# Side-chain changes in a nanobody modelled against a cobalamin biosynthesis protein

The starting design was a 118-residue nanobody (VHH) that sat against a largely hydrophobic surface of its target, a cobalamin biosynthesis protein from Clostridiaceae. All structures were computer models, and all effects on binding were predicted from them rather than measured.

Target sequence: MPKILILGIGCRKNTSVTAIKDGVTRVLKEHNISSLAIAGCASIDLKKEEKGLCEFARDTGVPFYTYPAEILAGIQGDFTSSSFVKQITGVDNVCERAALCCVKELGGGKLIIKKEAAAGVTVAAAVLDWKVMI

Starting design: QVQLQESGGGLVQAGGSLRLSCAASGTISSFFLTGWYRQAPGKERELVAGIFSNGIINYADSVKSRFTISRDNAKNTVYLQMNSLKPEDTAVYYCAAISFPRGRKTYWGQGTQVTVSS

Modelled complex:
Amino acid sequence: MPKILILGIGCRKNTSVTAIKDGVTRVLKEHNISSLAIAGCASIDLKKEEKGLCEFARDTGVPFYTYPAEILAGIQGDFTSSSFVKQITGVDNVCERAALCCVKELGGGKLIIKKEAAAGVTVAAAVLDWKVMI
Amino acid sequence: QVQLQESGGGLVQAGGSLRLSCAASGTISSFFLTGWYRQAPGKERELVAGIFSNGIINYADSVKSRFTISRDNAKNTVYLQMNSLKPEDTAVYYCAAISFPRGRKTYWGQGTQVTVSS
């Protein structure tokens, strides 16, 4: 059965769609996961008009949704910590939190790829538990 | 608001075939998941087949290889071709569409009865 994935993506302002595609491709390849498994992507509200992310979602043919920092900061889970504290906004692990938040909103799921950096972007992935979608 | 209308149910003998249709009043390709659920008497409603926004198709194990889901975006219609029907397939079949913004919403049709006689 094919996996249904929600990607969480973090990037700097003005990151190109090419860098985002490259980062996603590298992360998924390392985990032996086809990019055809991508069914949506998620990030933080600060990035809702980030051109590269919007273009990535459009080119991939999947929805793009963002969450307020407060929602992402409050979601429970086992998230990668960095040496830099996620104080203030929770921005440091946006990709993990956004991916997990999205699959939980859709009915359930879990992280299967913790935050990984490639091509100047951070990528995480959550698998959707499609059997409980009602 | 989206309205879903199922058709094509009925009585069929075991081993036979039926094709269900679900016509939508809105653009069906914009949903995260469009698909078919079924509920037999005394059982929980279960996903039978679904088409995700990326085009991936999933089937329940019990119908895999016998049922085929498809979508016609120009007609705003989703189909379920059901072959090699078994009495265990007897259920009310519901079309569903699941949106993908915050506050996820599921739209349901009213259902169509499929009865498979032995």

Residues are numbered sequentially along each chain, not by an antibody scheme. In the binder's first loop, CDR1, F32 lay among target I6, A39, L106, L128 and M133. CDR2 covered target I4 and A37 to A39, while CDR3 reached target Y65, E105 and L106. Framework residues Y37, L47 and W108 met the target's C-terminal tail, from W130 to I134. Each variant was compared with the working design, the best one up to that point.

## 1. N58->A

N58->A in CDR2 appeared to improve predicted binding. The asparagine had touched target M1, P2 and W130, whereas alanine kept only W130. Elsewhere, binder R102 and R104 gained hydrogen bonds to the backbone of target T66 and E105, respectively, so the smaller side chain may have let the binder settle differently. The change was kept.

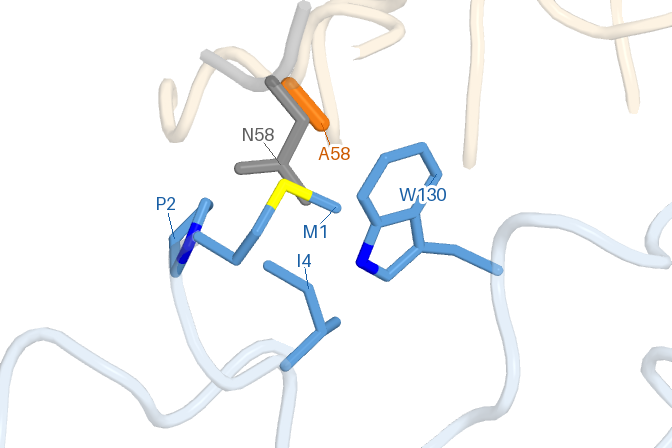
N58->A beside target M1, P2, I4 and W130, with the old side chain gray, the new one orange and target residues blue. Each close-up shows one of several predicted models, with close polar atoms joined by dashes; the discussion ignores those that don't recur across predictions.

## 2. F100->Y

The F100->Y variant was compared with the working design, and its predicted binding was judged far worse. In CDR3, F100 had rested against target I6, P63, Y65 and C102; with tyrosine, the binder could not be placed reliably. The added hydroxyl may have been costly to bury in this mostly nonpolar patch. F100 stayed.

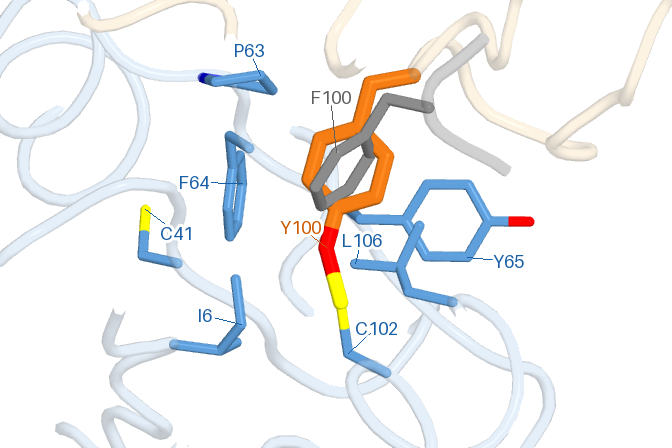
F100->Y among target I6, P63, Y65 and C102.

## 3. F32->M

Per the model, F32->M probably lowered affinity sharply. The CDR1 ring had bridged target I6, A39, L106, L128 and M133, and the variant had no dependable binding geometry. Methionine is also hydrophobic, which suggested that the ring's flat, rigid shape mattered. The change was dropped.

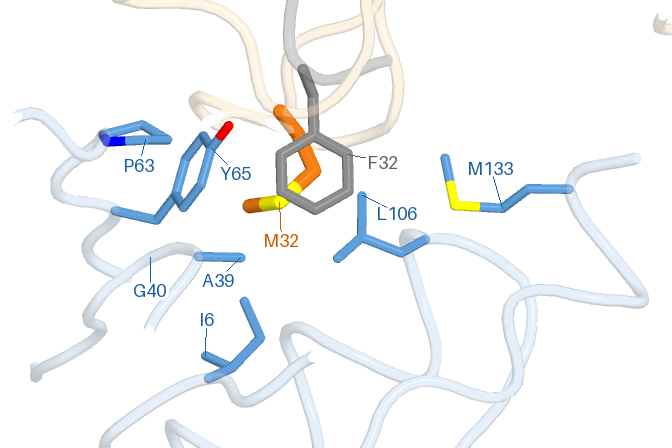
F32->M among target I6, A39, L106 and M133.

## 4. N54->T and Y59->L

In the modelled complex, N54->T with Y59->L was strongly affinity-reducing. In CDR2, N54 had hydrogen-bonded to the backbone of target I38 and touched A39, while binder Y59 only grazed target M1 and W130. No trustworthy complex emerged, and the two effects could not be separated. Neither change was kept.

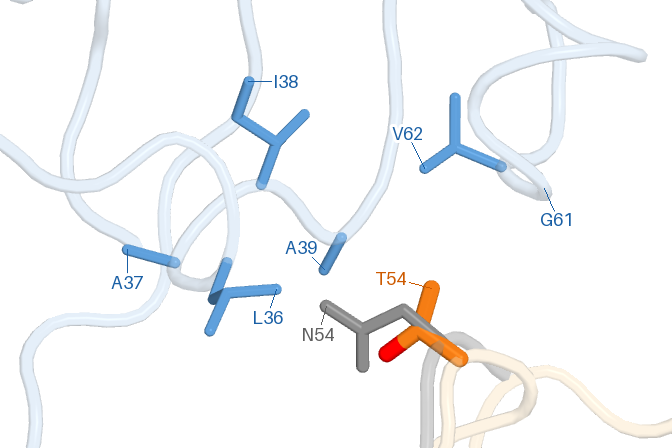
N54->T near target I38, A39 and V62.

## 5. I98->L and G103->R

For I98->L with G103->R, both in CDR3, the finding was that predicted binding deteriorated. Leucine preserved the contact with target M133. Arginine, however, lost the glycine's backbone hydrogen bond to target E105 and found no stable partner, and binder I56 left target P2. The loop may have needed glycine's flexibility, although that change was not tested alone. Both were discarded.

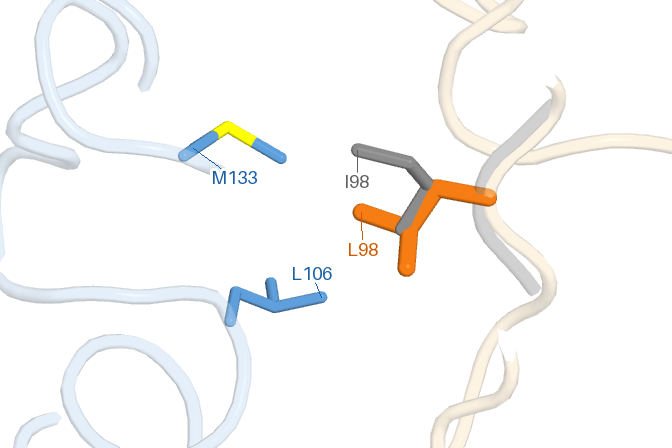
I98->L beside target L106 and M133.

## 6. I56->L and R104->K

Given I56->L and R104->K, the model expected improved binding. In CDR2, leucine kept target I4 but gave up P2 and A37. In CDR3, lysine still lay against target L106 and bonded to the backbone of I134, but lacked arginine's bond to E105. Binder R102 also lost its bond to target T66. These losses did not explain the gain. Both changes entered the working design.

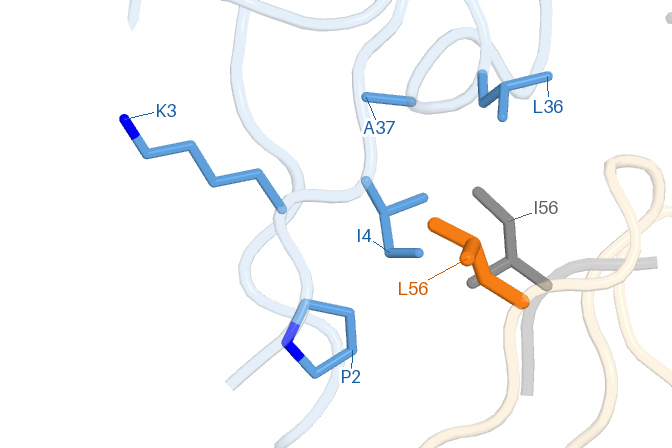
I56->L near target P2, I4 and A37.

## 7. F52->V and N54->V

F52->V with N54->V appeared to impair predicted binding. Binder F52 had spanned target I4, L128, W130 and M133, of which valine reached only W130. Binder V54 touched target A39 and V62 but lacked asparagine's bonds to the L36 and I38 backbone.

The binder also shifted. Despite new contacts elsewhere, its F32 parted from target I6 and its Y37 from target M133. Lost bulk, lost hydrogen bonding or both could have unseated CDR2, and the pair was rejected.

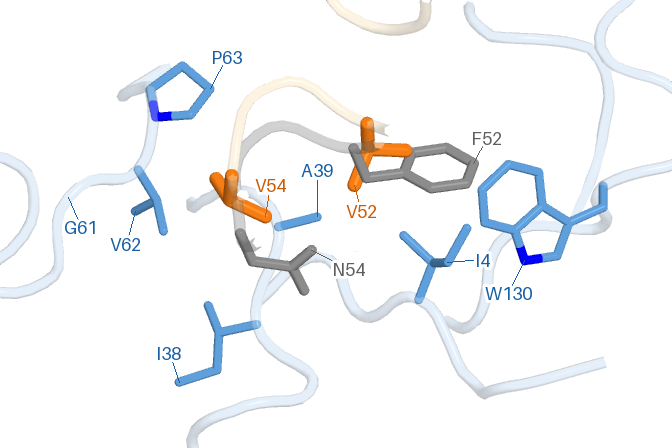
F52->V and N54->V with target I4, I38, A39, V62 and W130.

## 8. S53->F and F100->H

Set against the working design, the variant with S53->F and F100->H was judged far worse in computed binding. Binder S53 had bonded to the backbone of target A39, and binder F100 had filled the patch around target I6, P63, Y65 and L106. The model found no convincing placement. Crowding in CDR2 and a polar ring in a nonpolar site were both plausible causes. Neither change was retained.

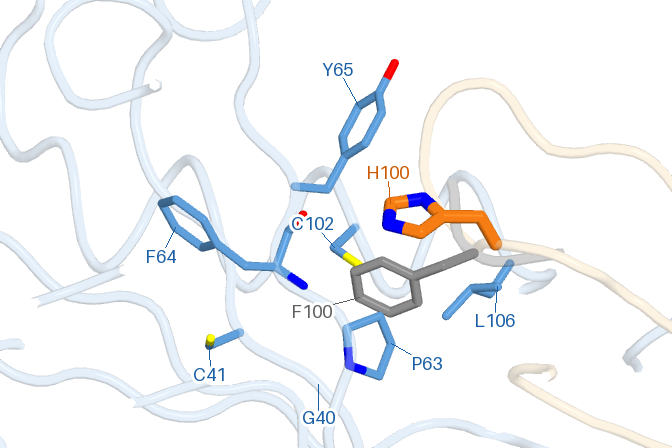
F100->H, laid onto the earlier design's pose, near target P63, Y65, C102 and L106.

## 9. Y59->D and K104->N

According to the model, Y59->D with K104->N probably lowered affinity. Binder position 59 remained peripheral, but N104 gave up lysine's hold on target L106 and I134 and merely brushed E105. Binder Y37, F52 and S53 also lost contacts. Asparagine was perhaps too short to reach the target's tail, though the aspartate may have contributed. The working design was unchanged.

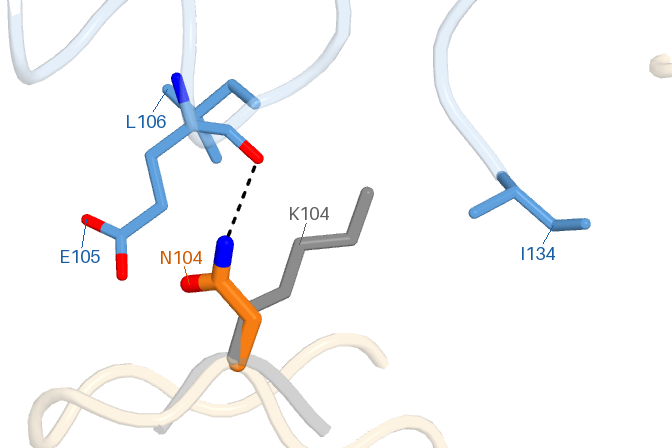
K104->N beside target E105, L106 and I134.

## 10. S53->V and N54->Y

The pairing of S53->V and N54->Y was computed to be strongly affinity-reducing. These small, polar CDR2 residues had hydrogen-bonded to the target backbone at L36, I38 and A39. Their replacements left the binder's position uncertain, possibly because bulkier groups could not approach that backbone as closely. Both were dropped.

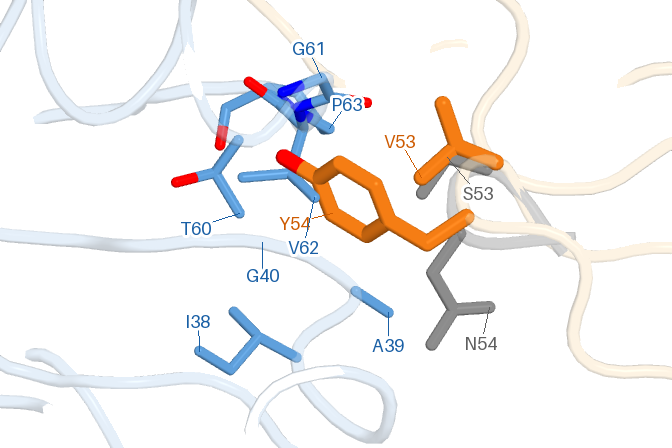
S53->V and N54->Y, laid onto the earlier design's pose, near target I38, A39, G61 and V62.

## 11. N54->T and F100->L

The result for N54->T with F100->L was that predicted binding improved. Threonine touched target A39 and V62, without asparagine's bonds to the backbone. Leucine kept target Y65 and L106 and added E105, while releasing I6, G40, P63, F64 and C102. Binder T106 replaced W108 against target I134, and binder F52 and S53 lost contacts.

Both changes were carried forward, although neither could be credited alone. Because threonine was acceptable here, the outcome of variant 4 may have reflected Y59->L or a dependence on the residue at binder position 100.

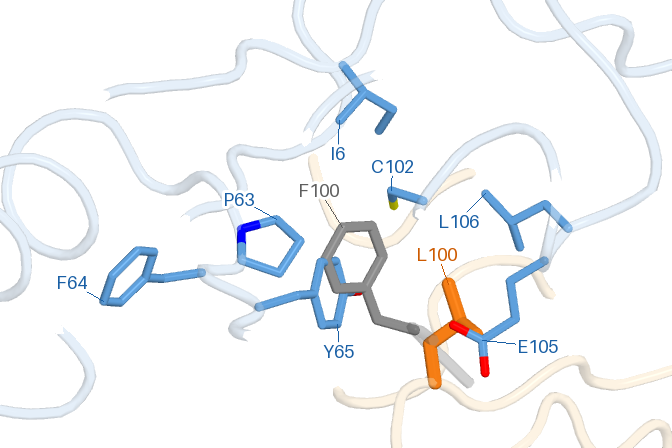
F100->L among target P63, Y65, E105 and L106.

## 12. F32->V and K104->N

With F32->V and K104->N, the model expected greatly diminished binding. Binder F32 had occupied its hydrophobic site, now including target Y65, and binder K104 had hydrogen-bonded to target E105, L106 and I134. No reliable arrangement was found. Shortening both side chains probably weakened both anchors, consistent with variants 3 and 9. The pair was discarded.

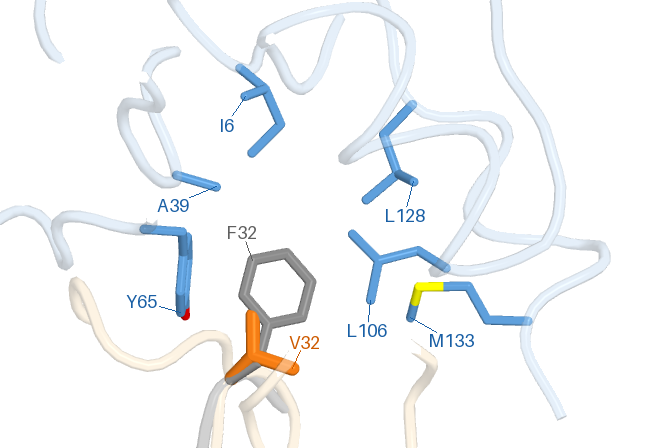
F32->V, laid onto the earlier design's pose, among target I6, A39, Y65, L106 and L128.

## 13. L33->F and R102->Y

L33->F with R102->Y appeared to improve modelled binding. In CDR1, phenylalanine lay against target M133, as leucine had. In CDR3, arginine had only skimmed target E105, whereas tyrosine rested on target Y67, P68 and I71 and bonded to E105 through its own backbone. Binder W108 regained target I134. The newly covered nonpolar patch was a plausible source of the gain, though the changes were not separated. Both were kept.

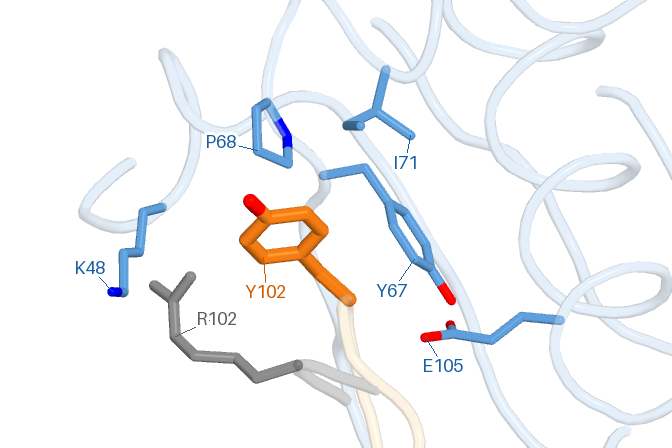
R102->Y with target Y67, P68, I71 and E105.

## 14. T54->M

The T54->M variant was assessed against the working design, and its predicted binding was far worse. Threonine had touched target A39; methionine reached I38 and V62 as well, but binder Y102 lost target I71. Despite the extra local contact, the long side chain may have disturbed how the binder sat. T54 stayed.

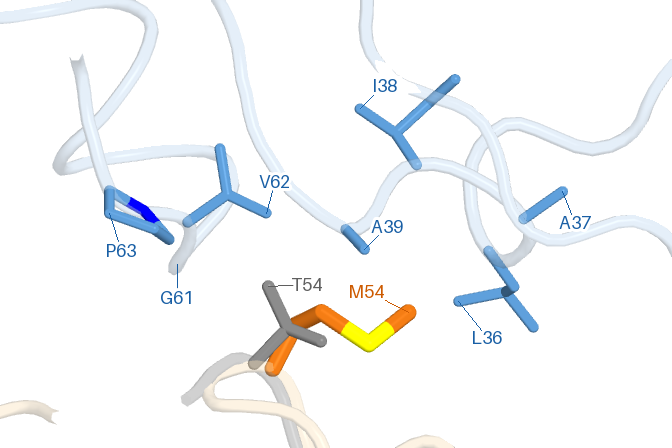
T54->M near target I38, A39 and V62.

## 15. T54->G and P101->F

Per the model, T54->G with P101->F probably lowered affinity. Glycine lost target A39 and scarcely reached G61. Phenylalanine made no lasting contact where proline had met target Y65, and the neighbouring binder Y102 came away from target Y67, P68 and I71. Proline's rigidity may have held CDR3 in place, though the glycine could also have mattered. Neither change was adopted.

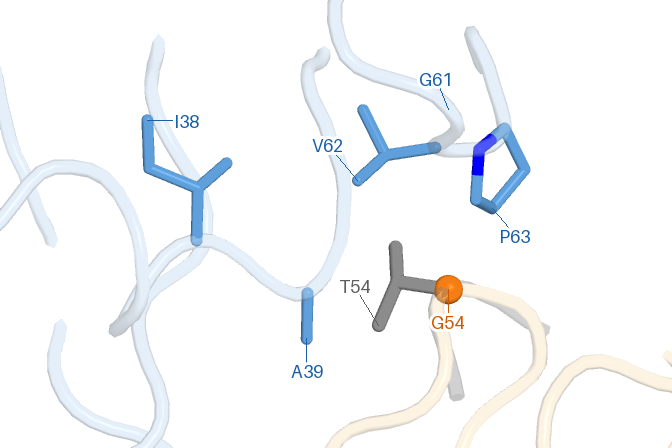
T54->G near target A39, G61 and V62.

## 16. L56->M and K104->E

For the modelled complex, L56->M with K104->E was a strongly affinity-reducing combination. Binder L56 had touched target I4 and A37, and binder K104 had engaged target E105, L106 and I134. The variant could not be positioned with confidence. Glutamate may have been repelled by target E105 and the chain's terminal carboxylate, while methionine's share was unknown. Both were rejected.

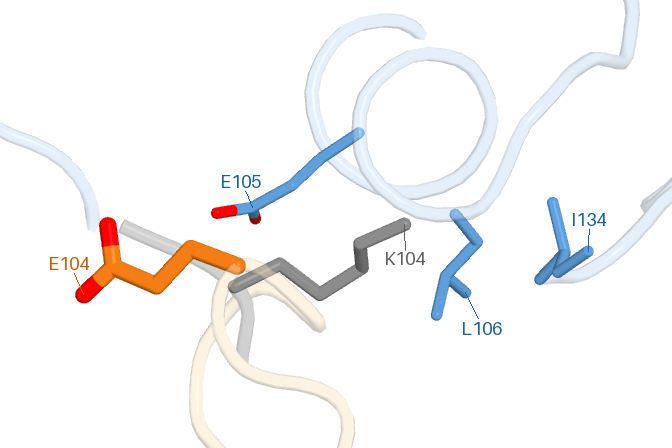
K104->E, laid onto the earlier design's pose, beside target E105, L106 and I134.

## 17. F32->L and K104->R

Given F32->L and K104->R, the model expected much weaker binding. Binder F32 had contacted target I6, A39, Y65, L106 and L128, and binder K104 had linked target E105 and I134. No credible complex resulted. Arginine had been tolerated in the starting design, so loss of the ring was the likelier cause. Neither change was kept.

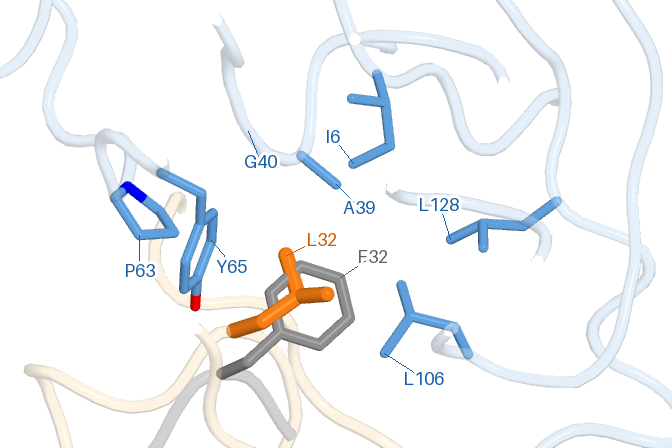
F32->L among target I6, A39, Y65, L106 and L128.

## The final design

Variant 13 was the best design overall, carrying L33->F, N54->T, I56->L, N58->A, F100->L, R102->Y and R104->K. Its predicted binding was far better than that of the starting design, and its interface was modelled with confidence.

Final design: QVQLQESGGGLVQAGGSLRLSCAASGTISSFFFTGWYRQAPGKERELVAGIFSTGLIAYADSVKSRFTISRDNAKNTVYLQMNSLKPEDTAVYYCAAISLPYGKKTYWGQGTQVTVSS

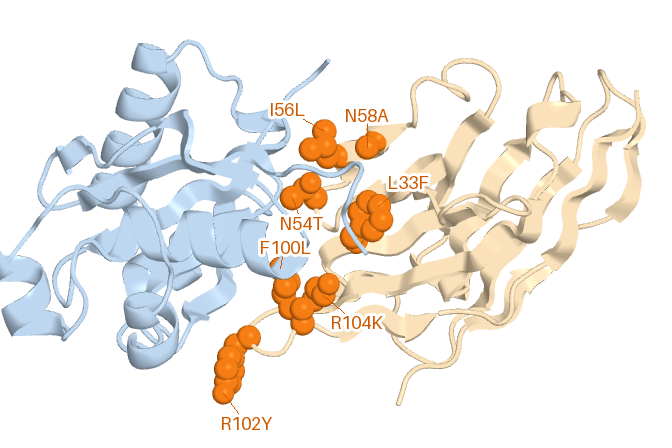
The whole final complex, with the target pale blue, the binder pale orange and side chains that differ from the start as orange spheres.

## What this target wants from a binder

The predictions favored a hydrophobic core built on binder F32, set among target I6, A39, Y65, L106 and L128. Binder F33, F52 and I98 gathered around target M133. Framework Y37, L47 and W108 held the same tail, and binder D61 formed a salt bridge with target K131. In CDR2, the preferred combination was compact residues at 53, 54 and 58 (serine, threonine and alanine) with leucine at 56.

In CDR3, the predictions favored a nonpolar residue at 100, proline at 101, tyrosine at 102 facing target Y67, P68 and I71, and glycine at 103. A long, positively charged side chain at 104 suited the space between target E105 and I134.

The clearest things to avoid, each tested alone, were methionine in place of the binder's F32 ring, tyrosine at 100 and methionine at 54. Paired changes argued less directly against other aliphatic residues at 32, bulky groups at 53 and 54, and a short or acidic side chain at 104.